The problem at this site is to cover a greasy patch while satisfying the charges around it. The target, holo-[acyl-carrier-protein] synthase from Anaerolineae, presents exposed phenylalanines between an arginine on one side and a cluster of acids on the other. The starting binder, a 66-residue minibinder, lays its second helix across all of them.

Target sequence: MVLGVGIDIVEIKEIADSIQNEAFLRRVFTHAELKAVERYRNKAEHLAGKFAAKEAFMKAIGAGIQQEVWFTQIEVLSDESGKPHIHASGEAEKRMKETNAAQIHVSISHAGDVAVAVVILDR

Starting binder: MTKEELKALEKELSRKIKEVLAKKKEVAAMPTLDKEKQEEIQSKLDDILVYFMVERIRTRRLIRAA

Predicted starting complex, target first:
């Protein structure tokens, strides 16, 4: 049973510009996420996909970002096949559990100059 | 919000970002702050900075969609 849906679109250029600021980089992305993109020439594209996924997740749980809910509590990593997965922790996890969701599905696409993500929260 | 209101918000967020960056530089130049207080203030300013940067990204997206 679908309990929440979120979609987000972000310009890759906006993320490319924003990650030039170290505070933005470190407060939006986990160490594991930053390490996962080190090997790519187009790091901003991959990070934009993760940013869109985090935004979509927040929309799916019906919560706006507040000081207690941090972007790093929504970790987006890919398995060996390249399939993205979300691991929620802290306040993000708590709010997800309040929706009674047990599974998080995420899809990330890049189309020209944007990254798009869809998140579905499921029983 | 109208497209005009969204553009005004984007400008205000950009101004706030510049103010926080200027404050960070000002605090960094204060020789009388000990290291622990310096780090605490810089961390709080960074939280505020990132909040405004994220809100500006969201606002710019809404302007494009309007």
């Amino acid at each position: 049973m679908v309990l929440g849906v979120g979609i987000d679109i972000v310009e890759i250029k906006e993320i490319a510009d924003s990650i030039q600021n170290e505070a933005f980089l470190r407060r939006v992305f986990t160490h594991a996420e930053l390490k996962a993109v080190e090997r790519y020439r187009n790091k901003a594209e991959h990070l934009a996909g993760k940013f869109a996924a985090k935004e979509a997740f927040m929309k799916a749980i019906g919560a706006g970002i507040q000081q207690e809910v941090w972007f790093t509590q929504i970790e987006v990593l890919s398995d060996e096949s390249g399939k993205p997965h979300i691991h929620a922790s802290g306040e993000a996890e708590k709010r997800m559990k309040e929706t009674n969701a047990a599974q998080i599905h995420v899809s990330i696409s890049h189309a020209g100059d944007v990254a798009v993500a869809v998140v579905i929260l499921d029983r | 919000m109208t497209k005009e209101e969204l553009k005004a918000l984007e400008k205000e967020l950009s101004r706030k970002i510049k103010e926080v960056l200027a404050k960070k530089k000002e605090v960094a130049a204060m020789p009388t702050l000990d290291k622990e207080k310096q780090e605490e203030i810089q961390s709080k300013l960074d939280d505020i900075l990132v909040y405004f940067m994220v809100e500006r990204i969201r606002t710019r997206r809404l302007i494009r969609a309007a």

None of these binders has been made or assayed, so all structures and outcomes are computed predictions. Edits always refer to binder residues, and each design is built on the running best and compared with it.

## Design 1: M53Q

The binder's M53 lies against S18, N21 and F24 of the target. Following M53Q, the predicted complex is far less stable, and the model cannot place the binder reliably. Glutamine is about as long as methionine, so the likely trouble is its polar amide, a poor substitute for a thioether against an aromatic ring.

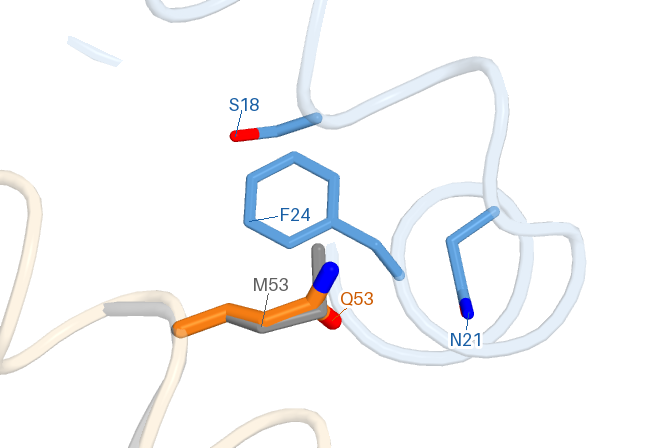
M53Q beside target S18, N21 and F24, with the old side chain gray, the new one orange and target residues blue. Only one of the repeated predictions is pictured each time, with dashes for its possible hydrogen bonds; some don't hold up in repeat predictions, and the text doesn't count them.

## Design 2: D46L and R60N

The binder's D46 rests against target A23 and R27, while its R60 forms a salt bridge with target E14. Our model estimates that D46L with R60N greatly diminishes binding. No dependable pose emerges. Each edit removes a charge near an opposite one on the target, and either could be responsible.

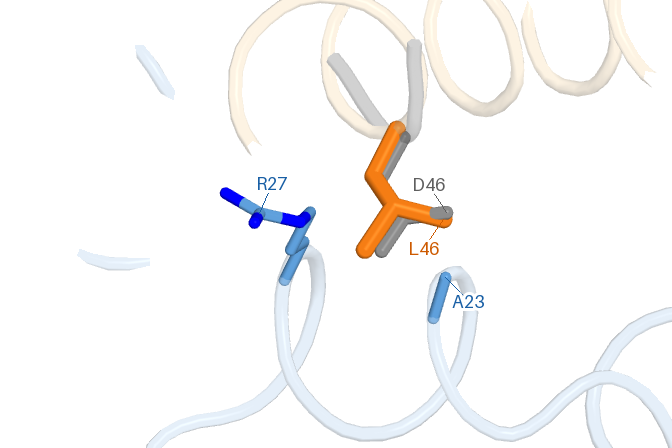
D46L with target A23 and R27.

## Design 3: R60W and R64M

These two binder arginines pair with target E14 and E11, respectively. For the R60W, R64M variant, the predicted verdict is an impaired binder. W60 and M64 still touch those glutamates, and binder R61 gains contact with target I9, but the salt bridges are gone. Nonpolar contact seems a poor exchange for charge pairing here.

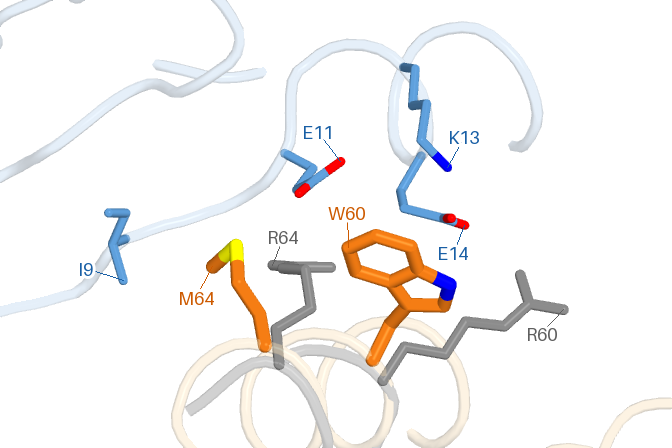
R60W and R64M with target I9, E11, K13 and E14.

## Design 4: D47E and V50A

The binder's D47 pairs with target R27, and its V50 nestles among target A23, F24 and R27. With D47E and V50A, the modelled complex is much less stable, and its geometry is uncertain. Alanine may leave a hollow over the phenylalanine, or the longer glutamate may misplace its charge; this design cannot separate the two.

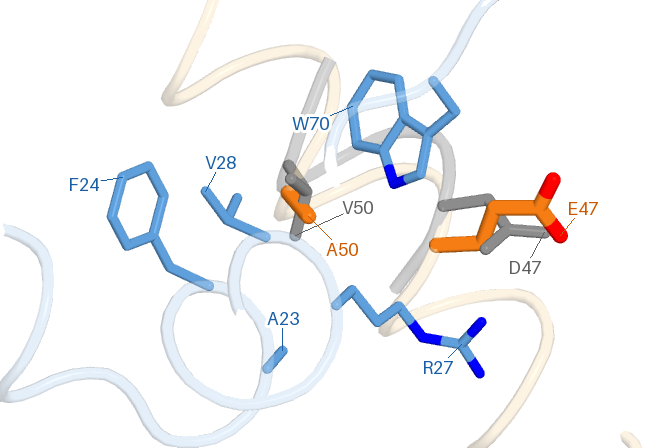
D47E and V50A with target A23, F24, R27, V28 and W70.

## Design 5: M53H and R64Y

Here aromatic rings replace binder M53, over target F24, and binder R64, the partner of target E11. The model estimates that the pair sharply reduces binding, and finds no convincing arrangement. Histidine is more polar and rigid than methionine, and tyrosine has no positive charge, so both are plausible culprits.

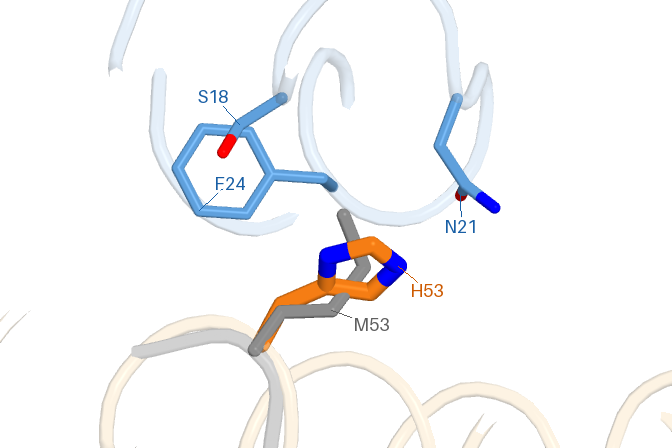
M53H with target S18, N21 and F24.

## Design 6: K25A and S43D

The binder's K25 makes no lasting target contact, while its S43 hydrogen-bonds to target R27, including through the backbone. The prediction for K25A with S43D is an improved binder, and both edits enter the running best. D43 keeps the backbone hydrogen bond and forms a salt bridge with R27; A25 stays clear of the target. The new charge pair is the natural explanation, although K25A may contribute.

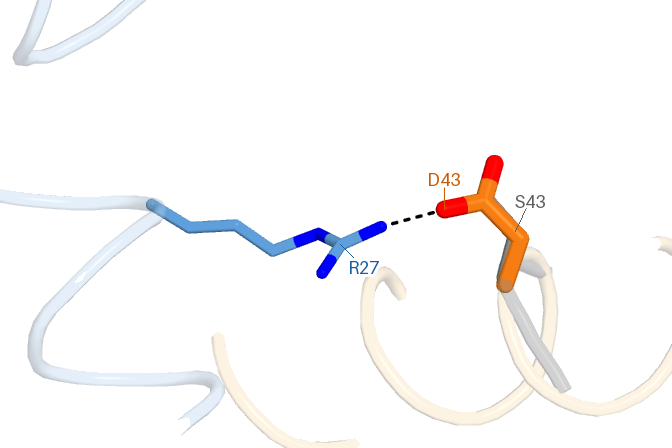
S43D with target R27.

## Design 7: D43A and D47K

Both of these binder aspartates pair with target R27. Following D43A and D47K, the computed complex is less stable. A43 retains only the backbone hydrogen bond, K47 hardly reaches the arginine, and binder D46 loses the salt bridge it makes to R27 in the running best. A new contact between binder V50 and target W70 does not compensate. R27 appears to prefer acidic surroundings.

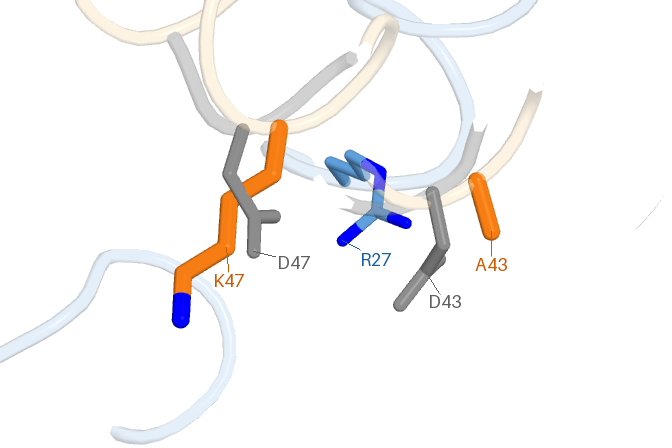
D43A and D47K with target R27.

## Design 8: M53Q and R64K

Binder M53 again gives up its place against target S18, N21 and F24, while binder R64, paired with target E11, becomes lysine. Our model estimates much weaker binding, with no trustworthy pose. M53Q did as much alone in design 1, so we learn little about lysine at 64.

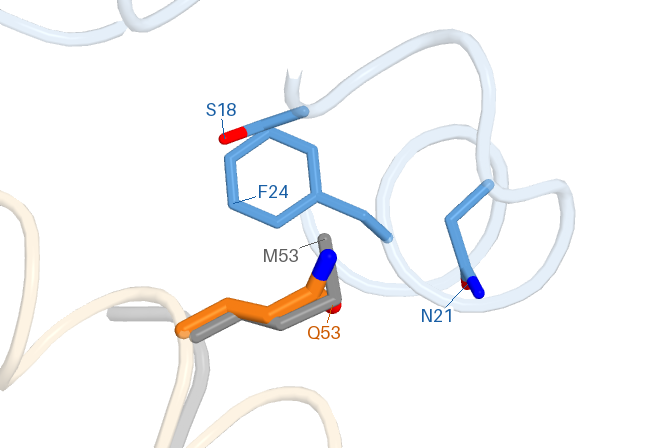
M53Q with target S18, N21 and F24.

## Design 9: R61N

The binder's R61 pairs with target D8 but also sits near the positive K59 of the target. The R61N variant comes out as a roughly equivalent binder in the prediction, and is not kept. N61 hydrogen-bonds to the backbone of target I9. That bond, with relief from the repulsion, may balance the lost salt bridge.

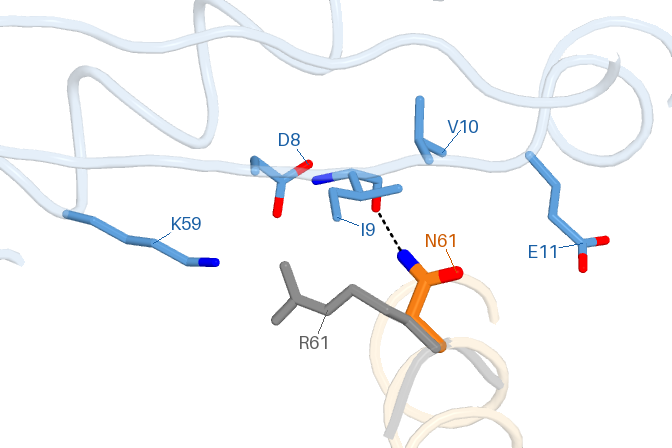
R61N with target D8, I9, V10, E11 and K59.

## Design 10: M53S and R58L

The binder's M53 covers target F24, and its R58 forms a salt bridge with target E55. After M53S and R58L, the predicted complex is far less stable, with no well-defined binding mode. Serine probably leaves the ring uncovered and leucine cannot pair with an acid, though their shares of the loss are unknown.

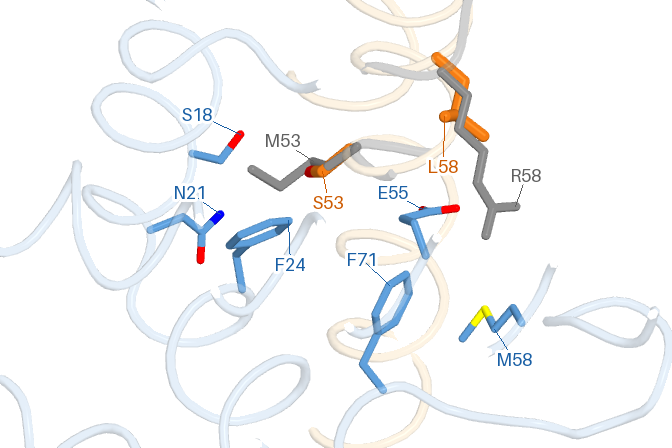
M53S and R58L with target S18, N21, F24, E55, M58 and F71.

## Design 11: M53R and I57Q

Binder M53 and I57, a helical turn apart, share target F24, and I57 also touches target F51. By the model's estimate, M53R with I57Q severely diminishes binding. The binder's position is unresolved. Burying a charge and an amide against this aromatic patch would probably cost hydration with little in return.

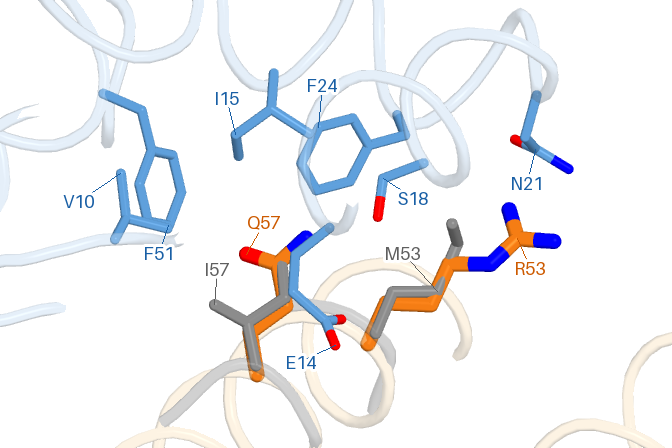
M53R and I57Q, laid onto the earlier design's pose, with target V10, E14, I15, S18, N21, F24 and F51.

## Design 12: D46L and R60E

The binder's D46 touches target A23 and pairs with target R27, while its R60 pairs with target E14. The computed verdict on D46L with R60E is a badly impaired binder, lacking a reliable pose. Glutamate at 60 would face another acid, but D46L also appears in design 2, so the leucine could account for both results.

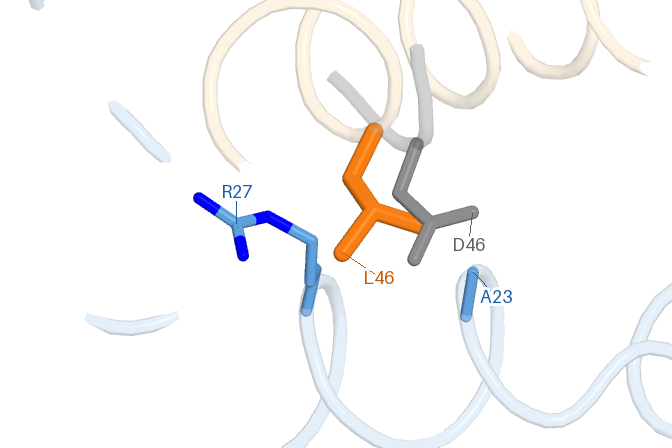
D46L with target A23 and R27.

## Design 13: R61K

This edit returns to binder R61, which lies between attraction to target D8 and repulsion from target K59. Following R61K, the modelled complex is more stable, and this becomes the running best. K61 pairs with both D8 and E55 of the target and leans on its V10, without the close approach to K59. Binder I57 also gains contact with target E14. Lysine's compact charged tip seems to fit between the acids better than arginine's broad one, giving pairings that asparagine cannot.

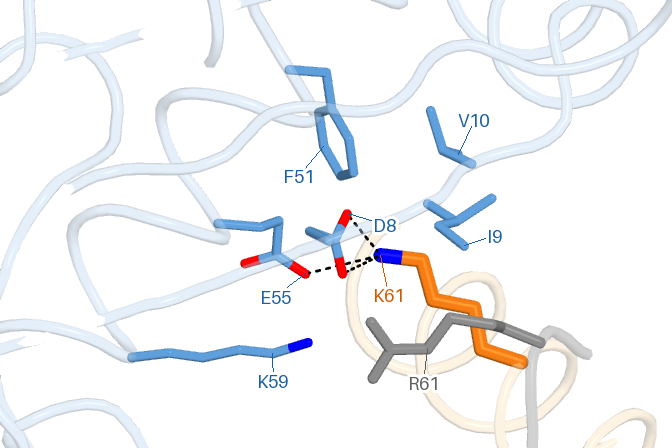
R61K with target D8, I9, V10, F51, E55 and K59.

## Design 14: R56L and L62A

Neither R56 nor L62 of the binder touches the target consistently. Our model estimates that R56L with L62A diminishes binding. The new side chains also stay off the target, while binder I57 loses its contact with target E14. The helix may shift slightly, but the contacts give no clear cause.

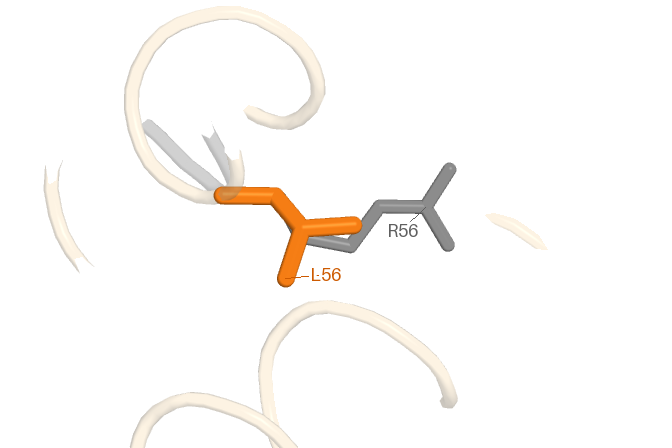
R56L, with no target residue close enough to draw.

## Design 15: R15A

The binder's R15 sits on the first helix, with no steady hold on the target. For R15A, the predicted verdict is an impaired binder. Alanine makes no contact either, so the interface does not explain the loss.

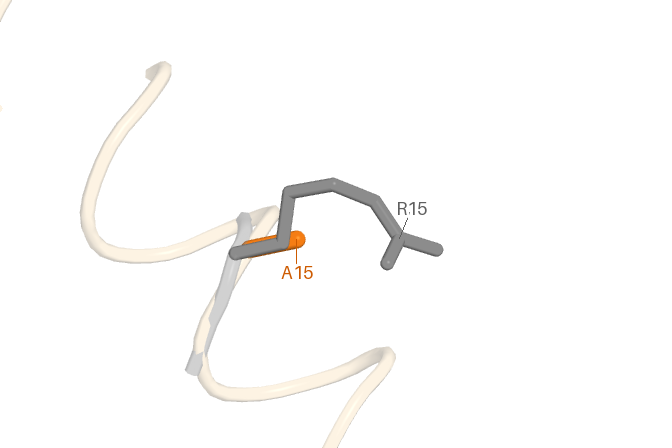
R15A, with no target residue near enough to show.

## Design 16: L21E and M30N

The binder's L21 only grazes the target's N21, and binder M30 lies in a loop without lasting target contact. With L21E and M30N, the predicted complex is more stable, and both join the running best. E21 still only brushes N21 and N30 stays clear, but binder R64 gains a salt bridge with target E14. The benefit is presumably indirect and cannot be assigned to either edit.

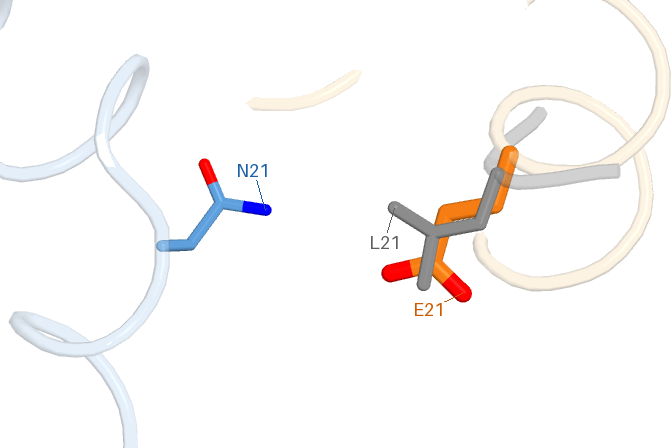
Binder edit L21E with target N21.

## Design 17: R15A and Q38R

Binder R15 and Q38 both lack persistent target contacts. The model estimates that R15A with Q38R leaves binding about unchanged, and the running best stands. Neither new residue engages the target, and binder R64 loses its bridge to target E14. Q38R might offset the earlier cost of R15A, but the background has changed too.

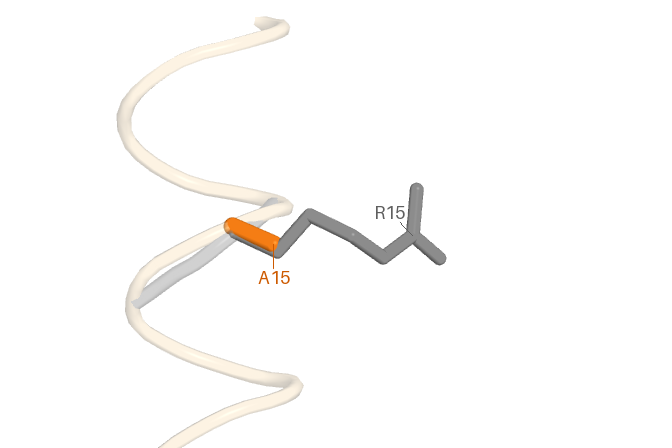
R15A, with no target residue within drawing range.

## Design 18: M53L and R58K

These conservative edits replace binder M53, against target S18, N21 and F24, and binder R58, paired with target E55. The computed verdict is an impaired binder. L53 keeps N21 and F24 but loses S18; K58 scarcely reaches E55, and binder K61 also loses that acid. Binder Y51 gains contacts with target I65 and Q66, and binder V54 with target F51, without making up the difference. Unlike the polar replacements at 53, leucine leaves a defined pose, which suggests that nonpolar character matters there. Both new side chains may simply lack reach.

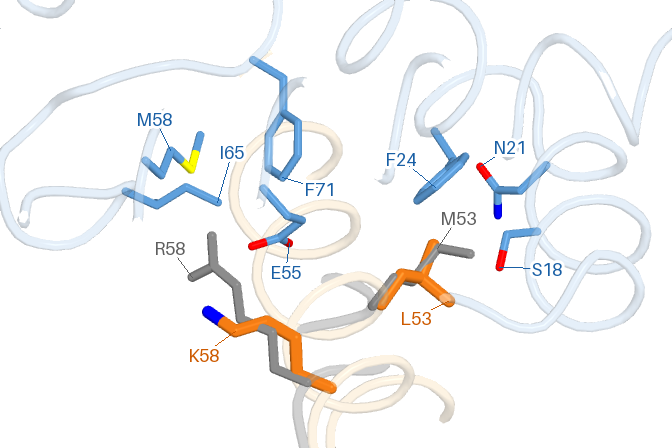
M53L and R58K with target S18, N21, F24, E55, M58, I65 and F71.

## Design 19: L49I and R58P

The binder's L49 just brushes target N21, while its R58 pairs with target E55. Following L49I and R58P, the predicted complex is less stable. I49 remains marginal, P58 has no steady contact, and salt bridges vanish from binder D46 to target R27 and from binder K61 to E55. Binder V50, Y51 and V54 pick up target W70, I65 and F24, respectively. Proline removes the charge and may distort the helix, which would fit this spread of changes, though it is not tried alone.

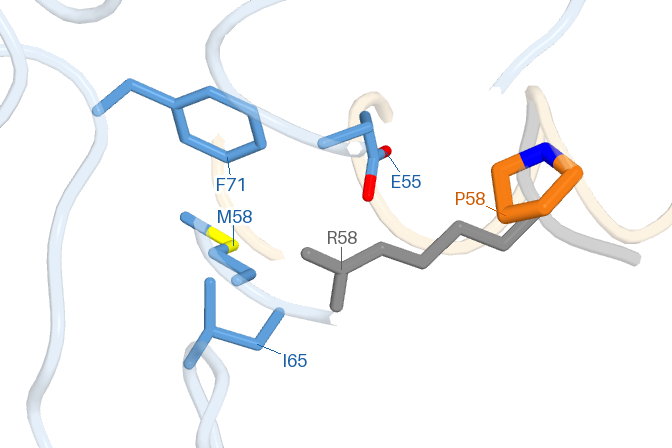
R58P with target E55, M58, I65 and F71.

## What the target wants

The best overall is design 16, carrying L21E, K25A, M30N, S43D and R61K. It is predicted to bind far better than the start, with a confidently modelled interface.

Final binder: MTKEELKALEKELSRKIKEVEAKKAEVAANPTLDKEKQEEIQDKLDDILVYFMVERIRTRKLIRAA

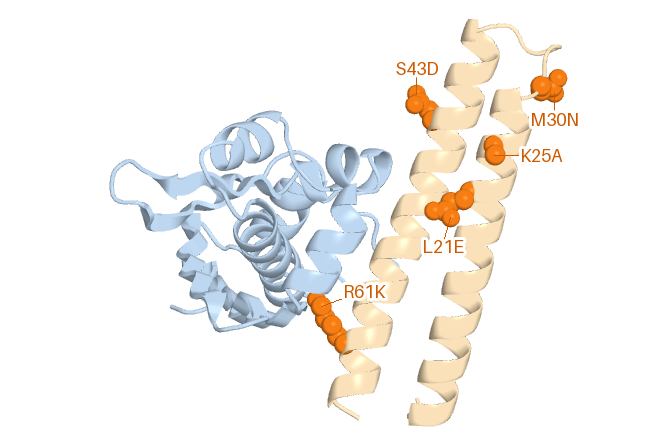
The whole final complex, with the target pale blue, the binder pale orange and the side chains that differ from the start as orange spheres.

The predictions favor a helix with a nonpolar middle and oppositely charged ends. In the middle, binder V50, M53, V54 and I57 cover target F24, F51 and F71. The evidence is strongest for methionine at 53, since every design with a polar residue there fares far worse. Positions 50 and 57 change only alongside other edits, and 54 is never varied.

At one end, the model favors aspartates at binder positions 43, 46 and 47 around target R27. At the other, it favors positive side chains: binder R58 for target E55, R60 for E14, R64 for E11 and E14, and lysine at 61, which reaches D8 and E55 while avoiding K59.

The predictions argue against polar or smaller residues over the aromatic patch, against trading salt bridges for nonpolar bulk or like charges, and against proline within the binding helix. They also counsel care away from the interface, where edits can shift predicted binding in either direction.